Binder variants against a DUF5615 domain-containing protein

The target is a DUF5615 domain-containing protein from unclassified Aureispira, or possibly one domain of it.

Target sequence: MPHKFIAYRAVDSELIAAMRSNQHEVYYATELDADTSEEALCQKANGERYILLTGDKAFAQELYENQRIQFGLMLVDVREENVHARAKVVLDAIDENQDQLIGNFATVTKQSVRLKVIQGA

Starting binder: NNPFPYKQLAIVEMKKLSPKKAERFIRKSKKAIKKFEGKGLRITLSRLVDKDGNETAVFHVAAPSKSYDALIEKFLKLIDEILEKVEAGPENAD

A model of the two together, with the target as the first chain:
């Protein structure tokens, strides 16, 4: 089954465009429900099997530690000045690790993909 | 009973490294592994090669509990730094 993504907080528009151009199903949170509270967004991601995609490290850590995201969580932490180069790093990481995204908190850096099992997943 | 139930993976692409640089990265990473296992981690390094010849290094890091997260992060940061230095360095560094 192909994975679905919700982009929320600090996600480059260039990354979303690149993902869509490579036939990944990804939406901005506002495209799914413009009035959705953060808690309702998390419940939607878990219930409808969206991987939550974010560039906000503090937010991702909070979601992980408090088990607010259970289906899949991806933090983009790529320190690269060129926005298209950043997008390529993330897209490659998604394509190469798709089977490992479900049930994991994945952190994508320029150098590596780090995975922590989401407790209760 | 598993005394190291808390686990993380780090997947490192090495396809941009020459064969000599890849071996240097692995050698330096094994030294880092030995150091951090002395601090209470259990770390296994695997090398995987896909059908196109692209090589990855997979670090399986295990710890007694999530209280070791800071130590794990120090290890993973060191691996990132080793990769950056090897990639940027000369082909025949000692």
């Amino acid at each position: 089954m192909p994975h679905k993504f919700i982009a929320y907080r600090a996600v480059d528009s260039e990354l979303i465009a690149a993902m869509r151009s490579n036939q990944h199903e990804v939406y901005y949170a506002t495209e799914l429900d413009a009035d959705t509270s953060e808690e309702a967004l998390c419940q939607k991601a878990n219930g409808e099997r969206y991987i939550l995609l974010t560039g906000d490290k503090a937010f991702a850590q909070e979601l992980y530690e408090n088990q607010r995201i259970q289906f899949g969580l991806m933090l983009v932490d790529v320190r690269e000045e060129n926005v298209h180069a950043r997008a390529k790093v993330v897209l490659d990481a998604i394509d190469e690790n798709q089977d490992q995204l479900i049930g994991n908190f994945a952190t994508v850096t320029k150098q590596s993909v780090r995975l922590k099992v989401i407790q209760g997943a | 009973n598993n005394p190291f139930p808390y686990k993380q993976l780090a997947i490192v692409e090495m396809k941009k490294l020459s064969p000599k640089k890849a071996e240097r990265f692995i050698r330096k990473s094994k030294k880092a592994i030995k150091k951090f296992e002395g601090k209470g981690l259990r770390i296994t390094l695997s090398r995987l090669v896909d059908k196109d010849g692209n090589e990855t290094a997979v670090f399986h890091v295990a710890a007694p509990s999530k209280s070791y997260d800071a130590l794990i992060e120090k290890f993973l940061k060191l691996i990132d730094e080793i990769l950056e230095k090897v990639e940027a360095g000369p082909e025949n560094a000692d």

All structures and binding effects here are computed, so they are plausible estimates rather than measurements.

The first candidate carries D69E in the binder's second helix, where D69 lies near the like-charged target E65. It is a poorer predicted binder than the start, which remains the running best. E69 hydrogen-bonds to and rests against target Y64 and forms a salt bridge with target K116, but the binder shifts: its L9 trades a backbone hydrogen bond with target L115 for one with V117. The altered strand pairing may cost more than the new contacts return.

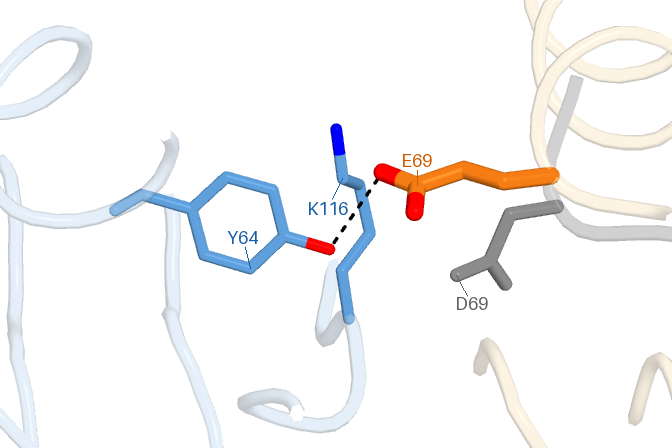
D69E beside target Y64 and K116, with the old binder overlaid on the new pose; the old side chain is gray, the new one orange and target residues blue. Throughout, dashed lines are the polar contacts of just the one model drawn; a bond that most other predictions lack is treated as absent in the text.

The next candidate pairs E13D, in the first strand, with D69K. Both original residues sit near acidic target residues, E96 and E65 respectively. The result is a poorer predicted binder, with no reliable placement on the target, and the effects of the two changes cannot be separated.

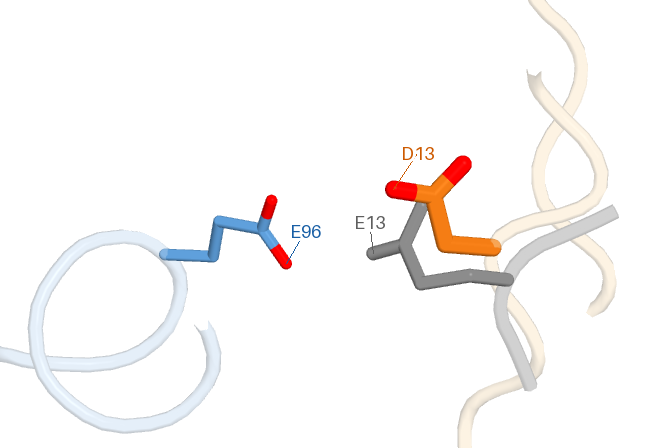
E13D near target E96, with the candidate overlaid on the earlier pose.

D80N alters a second-helix aspartate that lies against target Q111 and forms a salt bridge with target R114. This makes a far poorer predicted binder, whose position is uncertain. Asparagine is similar in size but neutral, so the negative charge probably matters.

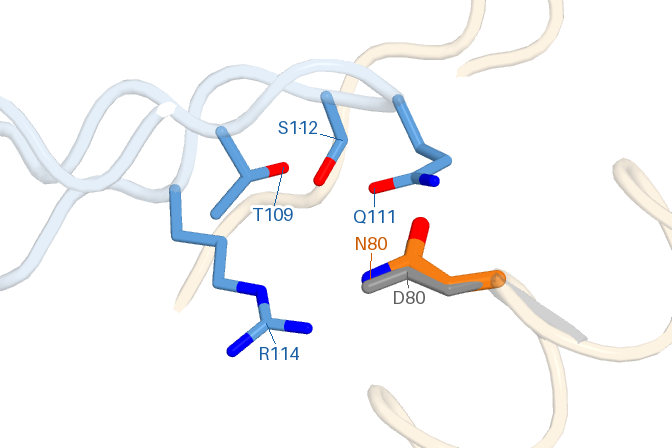
D80N overlaid on the earlier pose, with target T109, Q111, S112 and R114.

In the same helix, L76F replaces a leucine that rests on target R114. The candidate is a far better predicted binder and becomes the running best. F76 keeps that contact, while binder D69 and E73 gain salt bridges to target K116 and K57 respectively, and binder D80 gains a hydrogen bond to target T109. The flat ring may give the arginine a broader surface and seat the helix more closely.

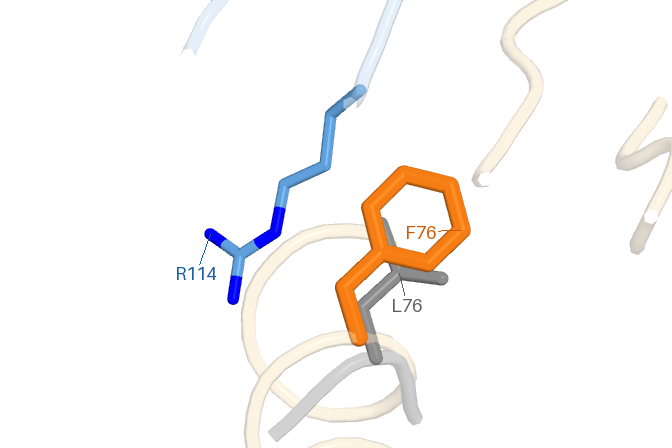
L76F beside target R114.

With F76 in place, Y6E and I11F alter the first strand together. Binder Y6 only grazes target Y64 and K116, and binder I11 shares a backbone hydrogen bond with target V113. A far poorer predicted binder results, without a dependable pose. The added charge, the added bulk or both could be responsible.

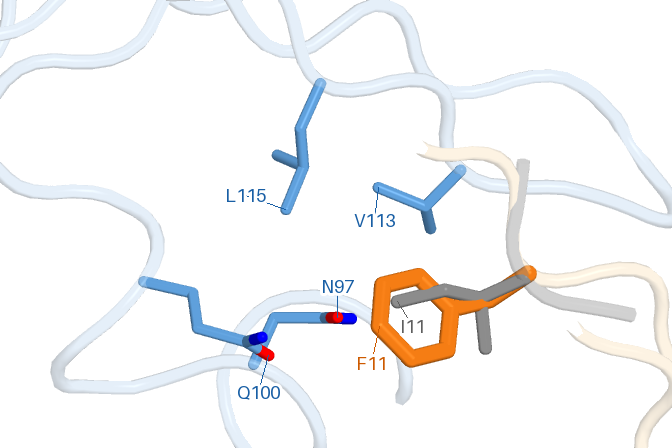
I11F among target N97, Q100, V113 and L115.

L9V shortens a first-strand residue that meets target L115 through both packing and a backbone hydrogen bond. This candidate is a poorer predicted binder than the running best. V9 keeps the hydrogen bond but loses the packing, which may be the cost in this background.

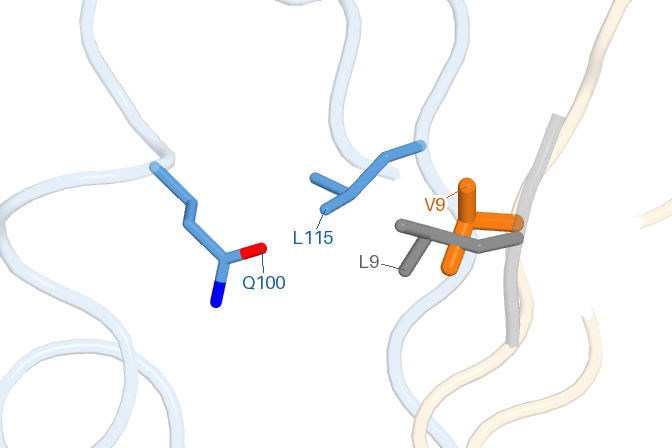
L9V with target Q100 and L115.

K77D reverses the charge of a second-helix lysine lying near target K57. It yields a better predicted binder and is carried forward with L76F. D77 forms a salt bridge with target R114, and binder F76 gains a backbone hydrogen bond to that arginine. Exchanging repulsion for attraction at this basic patch is the likely benefit.

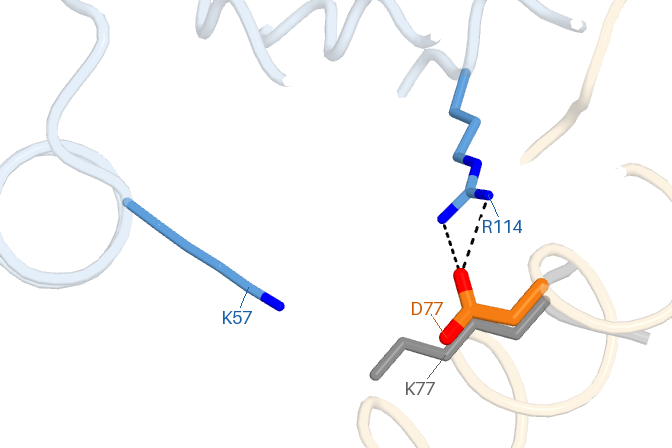
K77D with target K57 and R114.

A10I enlarges a first-strand alanine in faint contact with target V113 and R114. The candidate is a poorer predicted binder. I10 lies against target S112 and R114, but binder D80 loses its hydrogen bond to target T109, and binder E13 its packing against target E96. The larger side chain may displace neighboring contacts.

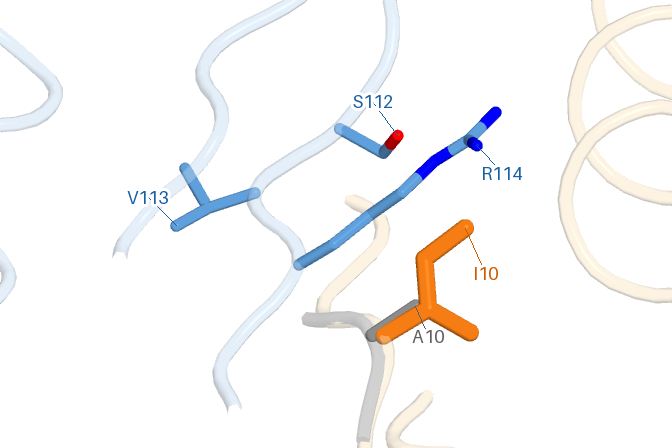
A10I beside target S112, V113 and R114.

Q8I replaces a first-strand glutamine that lies against target K116. The outcome is a far poorer predicted binder. I8 still touches that lysine, while the backbone hydrogen bond between binder F76 and target R114 disappears. That loss may contribute, though the contacts hardly explain so large a drop.

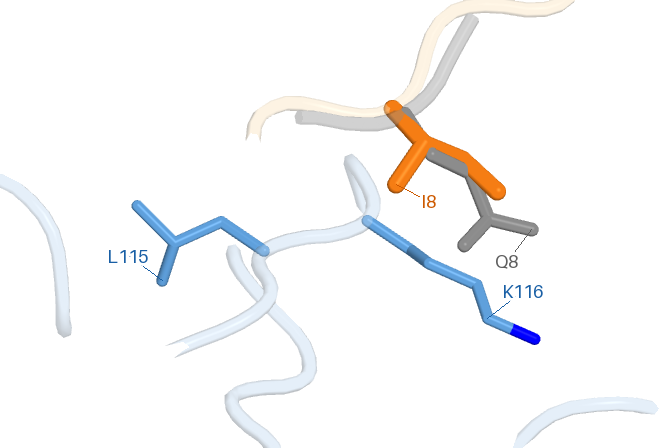
Q8I beside target L115 and K116.

Another candidate combines A10M with E84H in the second helix. Binder A10 lightly brushes target V113 and R114, as binder E84 does target Q111. Together they make a poorer predicted binder. M10 rests on target S112, H84 has no consistent partner, and binder E13 and E87 gain hydrogen bonds to target Q111. However, binder D80 loses contacts with target T109 and Q111, and E13 no longer packs against target E96. The resemblance to A10I suggests crowding at position 10, although E84H may contribute.

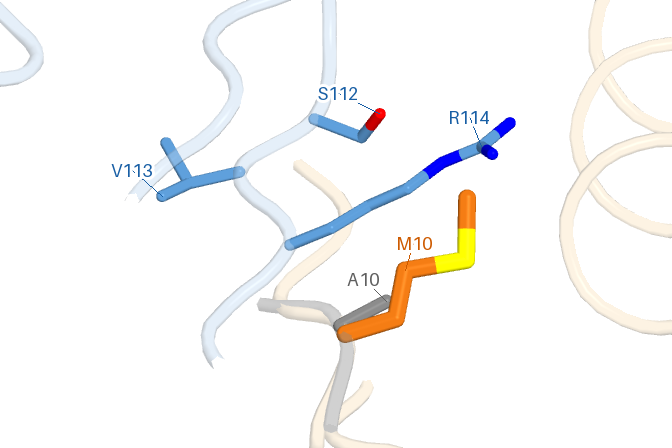
A10M beside target S112, V113 and R114.

Q8K and E13A replace the glutamine resting on target K116 and the glutamate touching the like-charged target E96. This is a far poorer predicted binder, and it cannot be placed with confidence. Repulsion between the new lysine and target K116 is plausible, but neither change is tested alone.

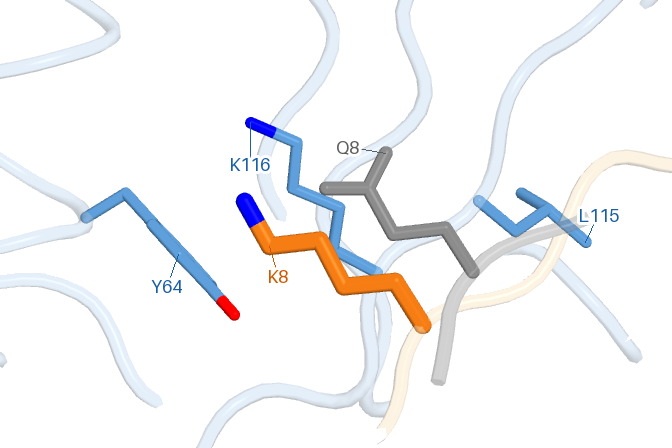
Q8K with target Y64, L115 and K116.

Q8D puts an acid in place of the same glutamine beside target K116. The candidate is a far poorer predicted binder. D8 keeps the packing, but binder E73 switches its salt bridging from target K57 to R114 and K116. Binder D69 loses its bridge to target K116, and binder F76 its backbone hydrogen bond to target R114. That bond also disappears with Q8I, so Q8 may indirectly help position the helix.

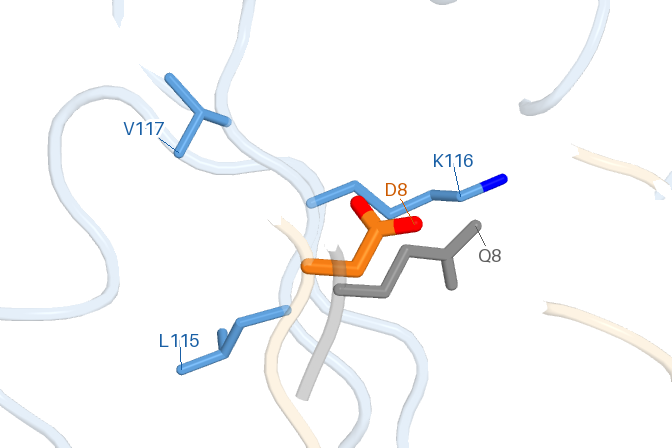
Q8D with target L115, K116 and V117.

K7R exchanges a first-strand lysine that only skims target K116. The candidate is about as good a predicted binder as the running best, and the change is not kept. R7 is equally peripheral and has the same charge, which probably explains the similar result.

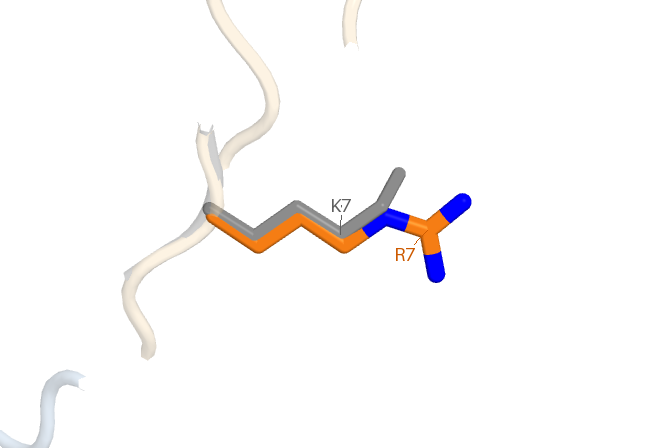
K7R, with no target residue near enough to be drawn.

L9V is then combined with E13P. Binder L9 has packing and a backbone hydrogen bond with target L115, while binder E13 presses against the acidic target E96. The pair gives a better predicted binder and becomes the running best. V9 retains only the hydrogen bond, and P13 makes slight contact with target E96 and Q111. Since L9V alone was unfavorable before K77D was added, relief of repulsion by E13P is a reasonable inference, but that change is not isolated. The candidate containing E13A also removed this charge, so removal is no guarantee of improvement.

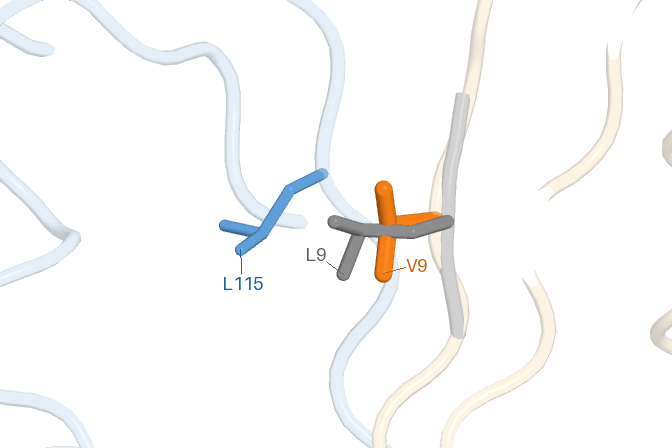
L9V beside target L115.

Q8Y and D80S alter the strand and helix together. Binder Q8 rests on target K116, and binder D80 hydrogen-bonds to target T109 and S112, touches Q111 and forms a salt bridge with R114. They produce a far poorer predicted binder. Y8 still meets target K116 and binder V9 gains packing with target L115, but S80 offers only a hydrogen bond to target R114. Either change could be costly, given the single changes at these positions.

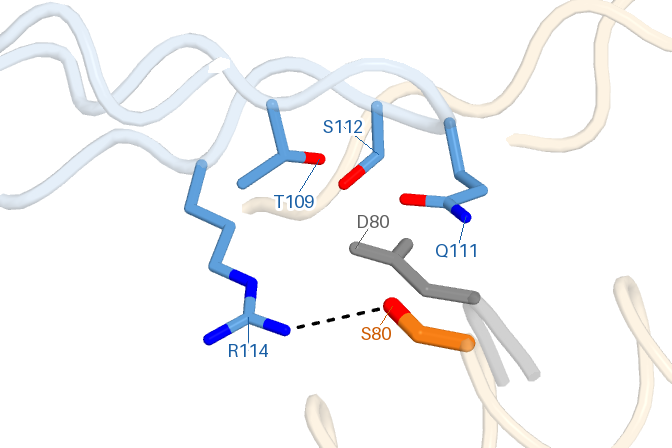
D80S with target T109, Q111, S112 and R114.

I11L reshapes the first-strand residue whose backbone pairs with target V113. The candidate is neither a clearly better nor a clearly poorer predicted binder, so I11 stays. L11 preserves the hydrogen bond and adds packing against target L115, apparently to little net effect.

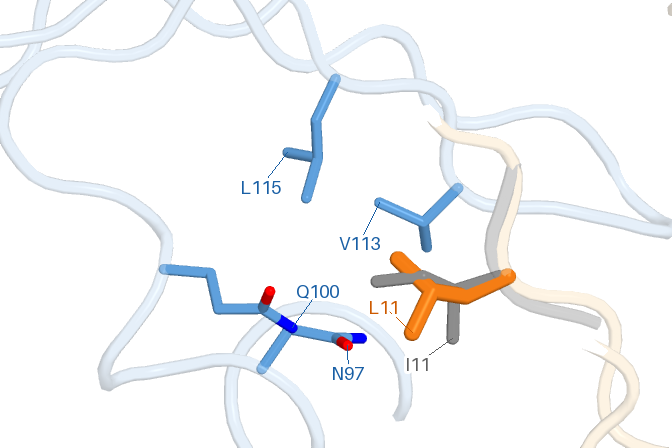
I11L among target N97, Q100, V113 and L115.

The best design overall carries L9V, E13P, L76F and K77D. It is a far better predicted binder than the start, with a confidently modelled interface.

Final binder: NNPFPYKQVAIVPMKKLSPKKAERFIRKSKKAIKKFEGKGLRITLSRLVDKDGNETAVFHVAAPSKSYDALIEKFFDLIDEILEKVEAGPENAD

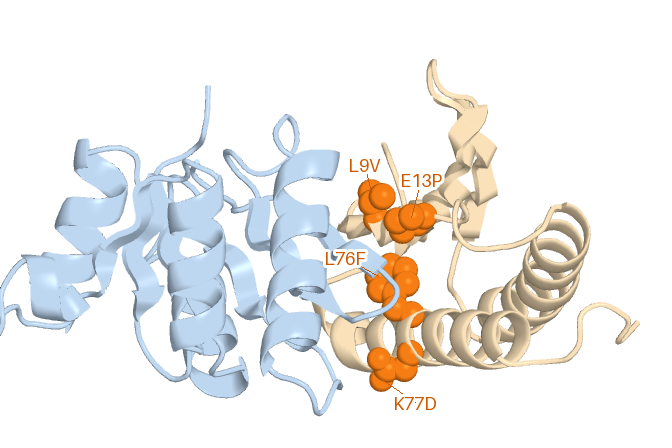
The final complex, with the target pale blue, the binder pale orange and side chains that differ from the start as orange spheres.

Against this target, the predictions favor a binder strand that pairs its backbone with target L115 and V113 through positions 9 and 11, both with aliphatic side chains. Along that strand they favor glutamine at 8 against target K116, a small alanine at 10, and proline at 13 when accompanied by valine at 9. On the binder's helix they favor surrounding target R114 with an aromatic ring at 76 and aspartates at 77 and 80. Binder L83 rests on target Q111, and binder K15, K66, D69 and E73 supply opposite charges to target E96, E65, K116 and K57 respectively. The predictions disfavor replacing binder Q8, enlarging position 10, lengthening D69 to glutamate, leaving a positive charge at 77 and removing the negative charge at 80.